# Nanobody variants against the RteC protein

Target, the RteC protein from Prevotellaceae (possibly one domain of it): MTNKRKLKKAINKICNDLFAECIAYSLYNGKHDNENVDTILASIININSDFVKRISHPEPGMKPKSYYKKILNDFDKSIYEVIDNICNLG

Starting nanobody (VHH): QWQLVESGGGLVQAGGSLRLSCTASGFTVNYADTGWYRQTAGNEREWVAFIHMSIRIAYADSVKGRFTISRDNAKNTVYLQMNSLKPEDTAVYYCAARGLWQEEPSWGQGTPVTVSS

Predicted complex (target, then binder):
């Protein structure tokens, strides 16, 4: 992933898929009403917005490879934390 | 960079069981999507089972109730437990996995399964 546009597109796709899976999981399992699910959905939206901003506004003083490597690692951690939260709704 | 290695295939009698394994080699990866596909001679690969976004599991109608997909994140491994095997399950079984940032899945080389009557 060397193109900012491609990175943003990937982040948007990942977050959209995760958003949809959260909704499907809550509906299929008949668990949790709006508050716990809404909290997870809100966190997905915030993660999406935050990482798109990070790609758009690189941190001054960091080499590009190091900066984007950190973004990808931080995004991975954030996404798998959300996945864990979705799976713990029940 | 990373390679998928299938194992566990072989020859089994109808009604028997096999457990296929698919392990990522070369680095540790958290799979977003993982699945099993199979192919008989002269046909396109058909979907068998998958785990989407590490959350949702689905099966093809032809294997529901007989096959179970699972994963062990500590071992970087995805399994397909195949029970009550039938001759029509004879195929080369391929695992596929997609890391979070990949658009296209990575494929293993395949492991042949033969179910004799």
């Amino acid at each position: 992933m060397t193109n900012k546009r491609k990175l943003k597109k990937a982040i948007n796709k990942i977050c959209n898929d995760l958003f949809a899976e959260c909704i499907a999981y809550s509906l299929y399992n008949g668990k949790h009403d709006n508050e716990n699910v809404d909290t997870i959905l809100a966190s997905i939206i915030n993660i999406n917005s935050d990482f798109v901003k990070r790609i758009s506004h690189p941190e001054p003083g960091m080499k590009p490879k190091s900066y984007y490597k950190k973004i990808l690692n931080d995004f991975d951690k954030s996404i798998y934390e959300v996945i864990d939260n979705i799976c713990n709704l029940g | 960079q990373w390679q998928l290695v299938e194992s566990g295939g072989g020859l089994v009698q109808a009604g028997g069981s096999l457990r296929l394994s698919c392990t990522a080699s070369g680095f540790t990866v958290n799979y977003a999507d993982t699945g099993w596909y199979r192919q008989t001679a002269g046909n396109e690969r058909e979907w068998v089972a998958f785990i989407h976004m590490s959350i949702r599991i689905a099966y093809a109608d032809s294997v529901k109730g007989r096959f179970t997909i699972s994963r062990d994140n500590a071992k970087n491994t995805v399994y397909l437990q195949m029970n009550s095997l039938k001759p029509e399950d004879t195929a080369v079984y391929y695992c596929a996995a997609r890391g979070l940032w990949q658009e296209e899945p990575s494929w293993g080389q395949g492991t042949p399964v033969t179910v004799s009557s």

The site lies on the target's helices, where hydrophobic residues such as Ile14, Phe75 and Ile83 sit alongside the acidic Glu21, Asp76 and Asp84. The nanobody reaches it with its three binding loops, CDR1, CDR2 and CDR3. Residues are numbered sequentially along each chain, not by an antibody scheme.

All structures and effects on binding here are computed, and none has been checked by experiment. Each variant makes one swap in the best design so far and is compared with it.

## CDR1 and CDR3 against the helices

What happens when Tyr31Asp puts an acid in the binder's CDR1?

Result: The swap is predicted to be strongly deleterious. Tyr31 makes a backbone hydrogen bond to the target's Tyr80, whereas the variant cannot be placed reliably on the target. Losing the ring and adding negative charge near an acidic helix may both contribute.

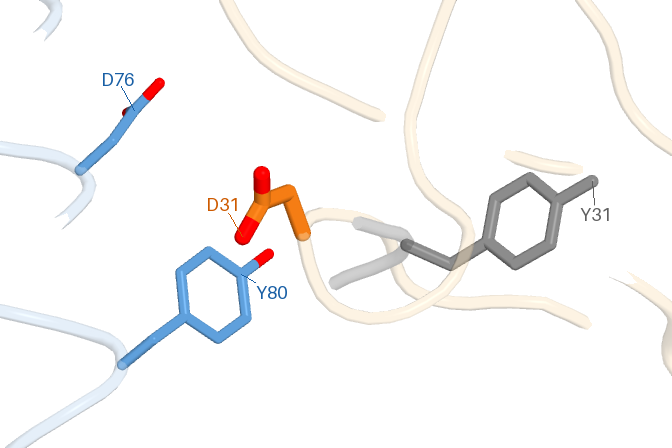
Tyr31Asp overlaid on the earlier pose, with the old side chain gray, the new one orange, and target Asp76 and Tyr80 blue. In every panel, a dashed line is a polar contact in that particular model; the discussion ignores those that don't recur across predictions.

How does Trp101Leu, in CDR3, fare?

Result: A strongly deleterious effect is predicted. Trp101 lies against the target's Ala10, Ile11, Ile14, Leu72 and Phe75 and hydrogen-bonds to Asp76. With leucine, no dependable binding mode emerges. Although hydrophobic, it probably fills too little of this patch, and it lacks tryptophan's hydrogen-donating ring NH.

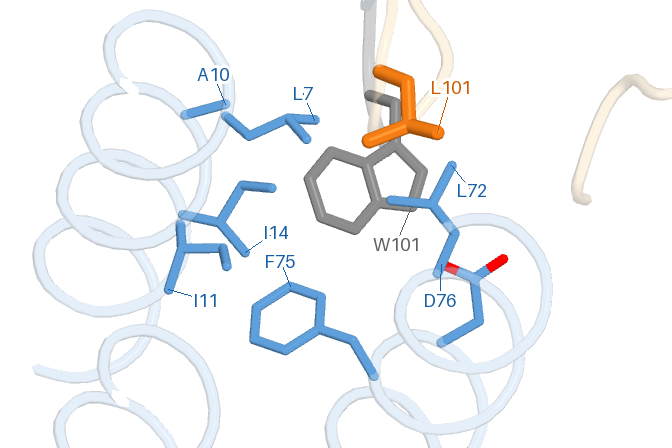
Trp101Leu overlaid on the earlier pose, with target residues including Ile14, Phe75 and Asp76.

## Around the three loops

What does Ser54Thr do by adding a methyl group in CDR2?

Result: This variant is predicted to be beneficial and becomes the best design so far. Serine only grazes the target's Tyr80, Ile83 and Cys87, while threonine rests against Ile86, a plausible partner for the methyl.

Neighboring binder residues shift too. Tyr31 gains contact and a hydrogen bond with the target's Asp84, Met53 trades Glu21 for Ile83, and Ile55 leaves Ile83. Some of the benefit may come from this rearrangement.

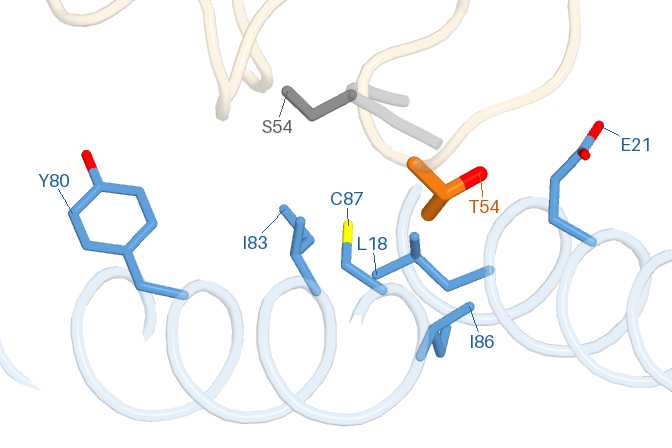
Ser54Thr, with target residues including Tyr80, Ile83, Ile86 and Cys87.

How does Trp101Leu behave with Thr54 in place?

Result: It is again predicted to be strongly deleterious. Tryptophan here also reaches the target's Leu7 and still bonds to Asp76, while the leucine variant has no reliable placement. The change in CDR2 apparently cannot make up for losing the large ring.

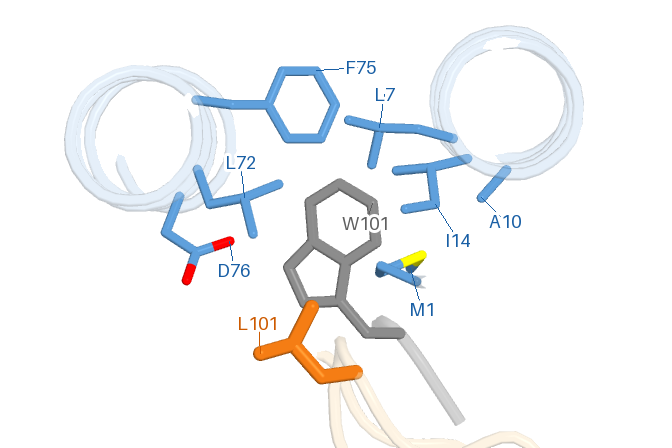
Trp101Leu overlaid on the earlier pose, with target residues including Leu7, Phe75 and Asp76.

## CDR1 and the target's Tyr80 helix

What follows when Phe27Tyr adds a hydroxyl in CDR1?

Result: The swap is predicted to be beneficial and is carried forward. Neither residue touches the target consistently, so direct contacts do not explain the gain. The binder's Arg98 is no longer close to the target's Lys13, which may ease repulsion between their positive charges.

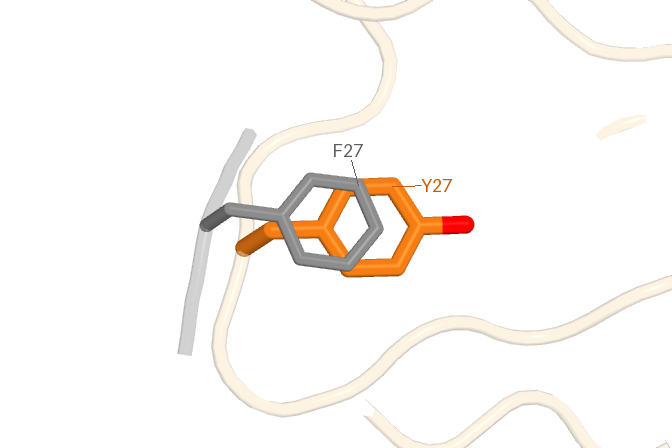
Phe27Tyr, with no target residue close enough to be drawn.

What if Tyr31Trp enlarges the ring at position 31?

Result: The larger ring is predicted to be strongly deleterious. Tyr31 now lies against the target's Tyr80, Ile83 and Asp84 and hydrogen-bonds to Asp84. The tryptophan variant yields no convincing complex, suggesting that an aromatic ring alone is not enough.

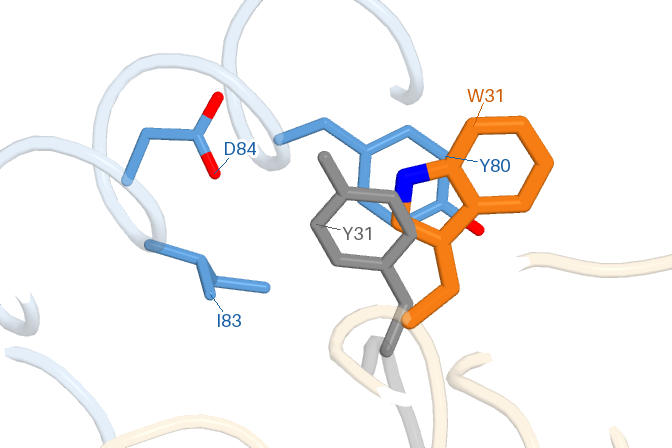
Tyr31Trp beside target Tyr80, Ile83 and Asp84.

How does the branched side chain of Tyr31Ile compare?

Result: This too is predicted to be strongly deleterious. The nanobody's position on the target becomes uncertain. Isoleucine is hydrophobic, but it has neither a flat ring to lay against Tyr80 nor a donor for Asp84, which may explain the loss.

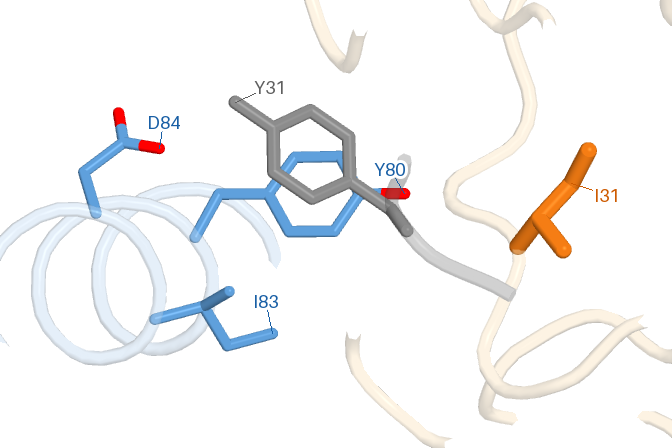
Tyr31Ile beside target Tyr80, Ile83 and Asp84.

What happens when Tyr31Phe removes only the hydroxyl?

Result: Even this small swap is predicted to be strongly deleterious. The ring remains, yet no trustworthy arrangement with the target is found. That points to the hydroxyl, and its bond to Asp84, as an important part of tyrosine's contribution.

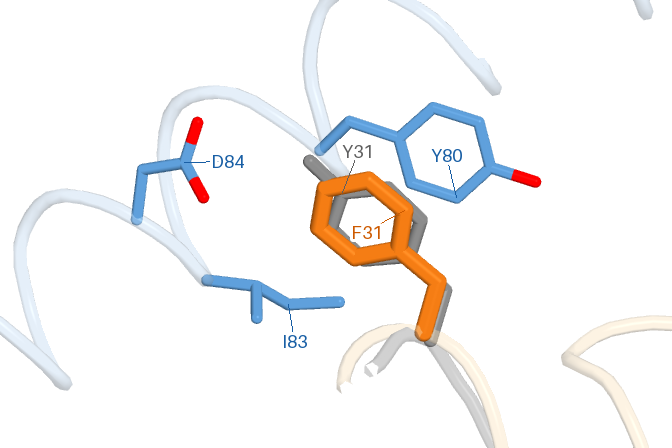
Tyr31Phe beside target Tyr80, Ile83 and Asp84.

What does a positive charge do here, as in Tyr31Lys?

Result: Lysine is predicted to be strongly deleterious. It could in principle pair with the target's Asp84, but the variant has no well-defined binding mode. A flexible chain seems a poor substitute for a rigid ring against Tyr80 and Ile83.

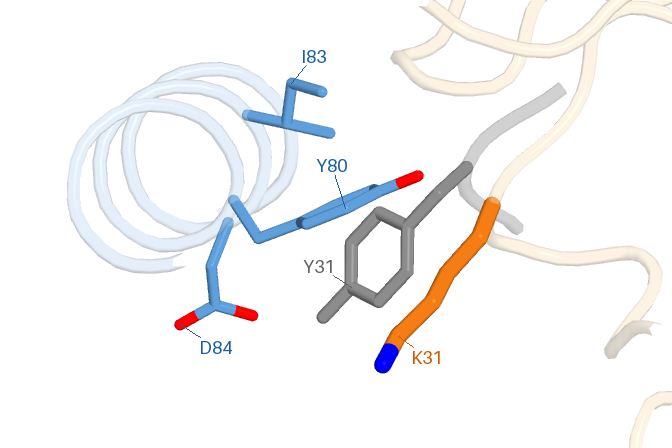
Tyr31Lys beside target Tyr80, Ile83 and Asp84.

## CDR2 between the target's Glu21 and Cys87

How does Thr54Arg, with its long charged side chain, affect the design?

Result: The effect is predicted to be strongly deleterious. Arginine contacts the target's Ile83 instead of Ile86. The binder's Met53 loses Ile83, and its Tyr31 loses both contact and hydrogen bond with Asp84. The bulkier residue appears to displace its neighbors, undoing contacts that come with threonine.

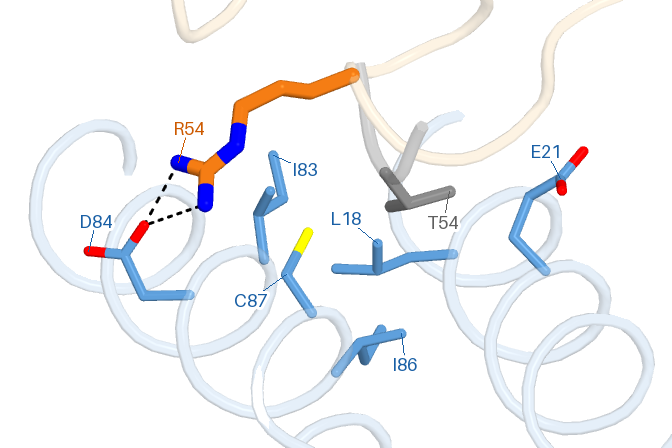
Thr54Arg, with target residues including Ile83, Asp84 and Ile86.

What comes of His52Lys in the same loop?

Result: This swap is predicted to be neutral, and His52 stays. Both side chains rest against the target's Glu21, and the binder's Thr54 also reaches Glu21 in the variant. Lysine forms no salt bridge in the model, which may be why its charge brings no clear gain.

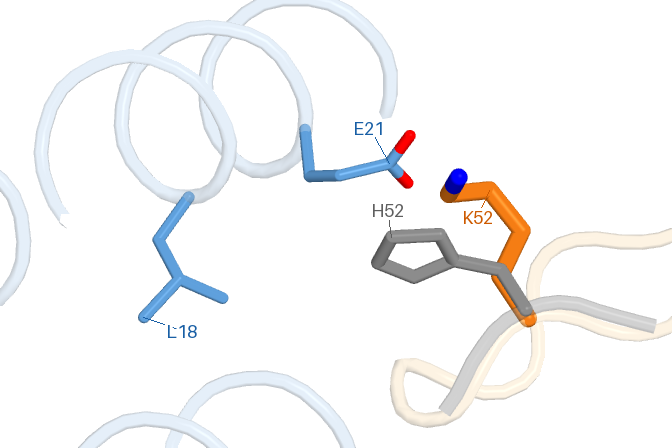
His52Lys beside target Leu18 and Glu21.

What if Ile55Ala trims a CDR2 side chain to a methyl?

Result: The variant is predicted to be beneficial and becomes the best design so far. Isoleucine at this stage only brushes the target's Cys87, and alanine does the same. The extra bulk seems dispensable, but the contacts do not explain why removing it helps.

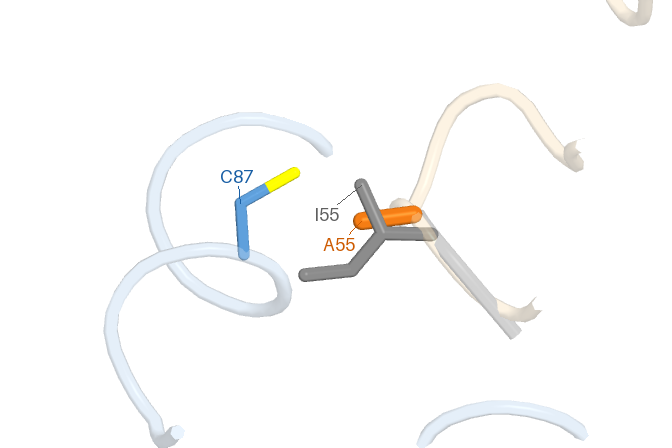
Ile55Ala beside target Cys87.

## CDR1 beside the target's Asp84

With Ala55 in place, how does Tyr31Arg fare?

Result: Arginine is predicted to be deleterious. It keeps contact with the target's Tyr80 but loses Ile83 and Asp84, including the hydrogen bond, despite having a charge that suits aspartate. The binder's Thr54 picks up Ile83, apparently without making up the difference.

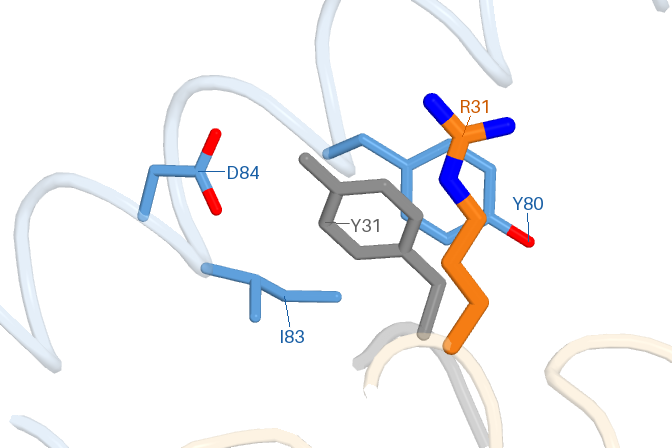
Tyr31Arg beside target Tyr80, Ile83 and Asp84.

And what of the aliphatic swap Tyr31Leu?

Result: A strongly deleterious outcome is predicted. Leucine settles against the target's Ile79 and Tyr80, giving up Ile83 and Asp84. Elsewhere in the binder, Asn30 gains contact with Tyr80 as Leu100 loses it, and Thr54 hydrogen-bonds to Glu21. These new contacts seem a poor exchange for tyrosine's reach along the helix.

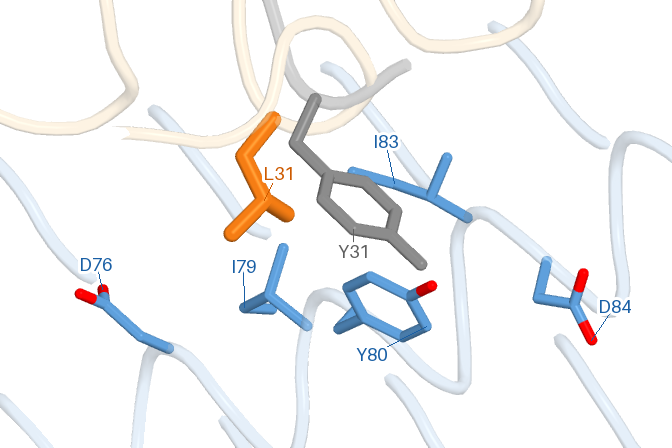
Tyr31Leu, with target residues including Ile79, Tyr80, Ile83 and Asp84.

What does Tyr31Phe do in the design carrying Ala55?

Result: It is predicted to be deleterious, though by a smaller margin than before. The ring stays against the target's Tyr80 and Ile83, but the contact and hydrogen bond with Asp84 disappear. The binder's Thr54 newly touches and bonds to Glu21. With much of the ring's packing preserved, the missing hydroxyl is the likeliest cause.

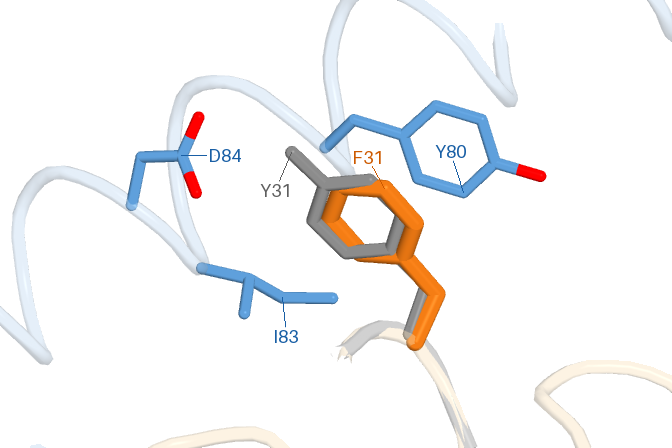
Tyr31Phe with target Tyr80, Ile83 and Asp84.

## Charge along CDR2

What happens when Arg56Glu reverses a charge in CDR2?

Result: The reversal is predicted to be strongly deleterious. Arg56 lies against the target's Glu21 and forms a salt bridge with it. Glutamate instead puts a negative charge beside that acid, probably turning attraction into repulsion.

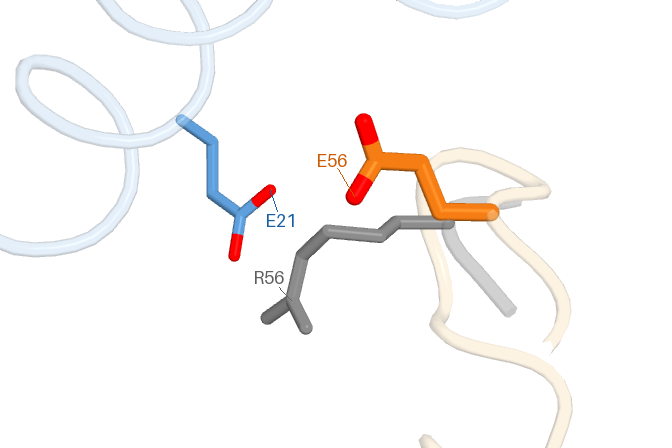
Arg56Glu beside target Glu21.

How does the design respond to Ala55Lys, one position away?

Result: The swap is predicted to be neutral, so Ala55 stays. Lysine makes fuller contact with the target's Cys87 than alanine does, without a clear advantage. Extra contact at this spot seems to count for little.

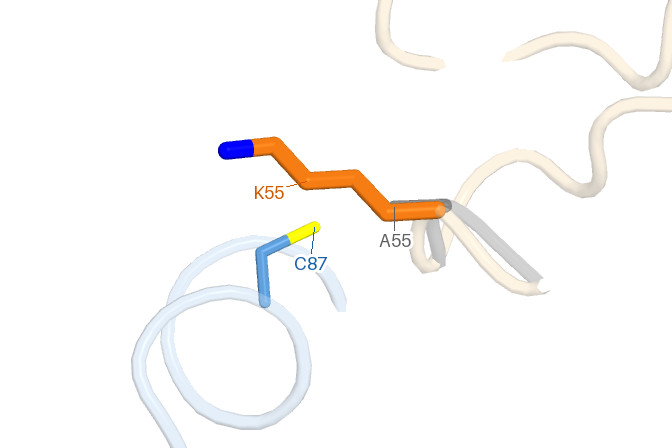
Ala55Lys beside target Cys87.

## The whole interface

The best design overall carries Phe27Tyr, Ser54Thr and Ile55Ala. Together these swaps are predicted to be strongly beneficial relative to the start, and the interface is modeled with moderate confidence.

Final sequence: QWQLVESGGGLVQAGGSLRLSCTASGYTVNYADTGWYRQTAGNEREWVAFIHMTARIAYADSVKGRFTISRDNAKNTVYLQMNSLKPEDTAVYYCAARGLWQEEPSWGQGTPVTVSS

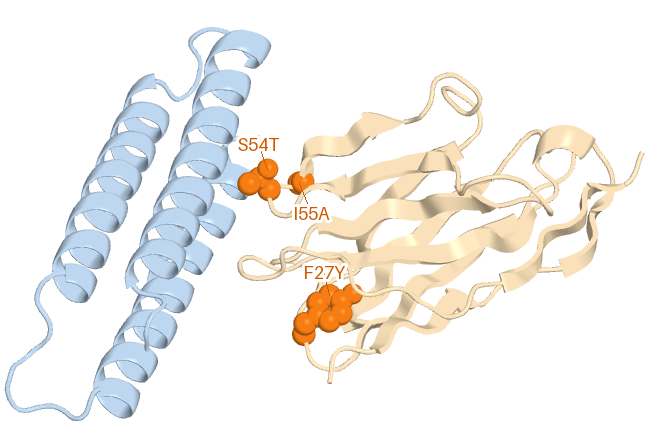
The final complex, with the target pale blue, the binder pale orange, and side chains that differ from the start as orange spheres.

What does this target want from a binder?

The predictions favor aromatic side chains that cover hydrophobic surface while hydrogen-bonding to an acid. The binder's Trp101 does this on the patch around the target's Ile14 and Phe75, bonding to Asp76. Its Tyr31 does so along Tyr80 and Ile83, bonding to Asp84. Binder residues Met53 and Leu100 add hydrophobic contact, though no variant tests them.

In CDR2, the models favor a positive Arg56 opposite the target's Glu21 and a compact Thr54 against Ile86. Position 52 accepts histidine or lysine, and at position 55 alanine is preferred to isoleucine, with lysine about as good as alanine. In CDR1, tyrosine is favored over phenylalanine at position 27, apparently for indirect reasons.

The predictions argue against leucine at 101, a bulky arginine at 54, a negative charge at 56, and every replacement tried for Tyr31, even the closely related phenylalanine.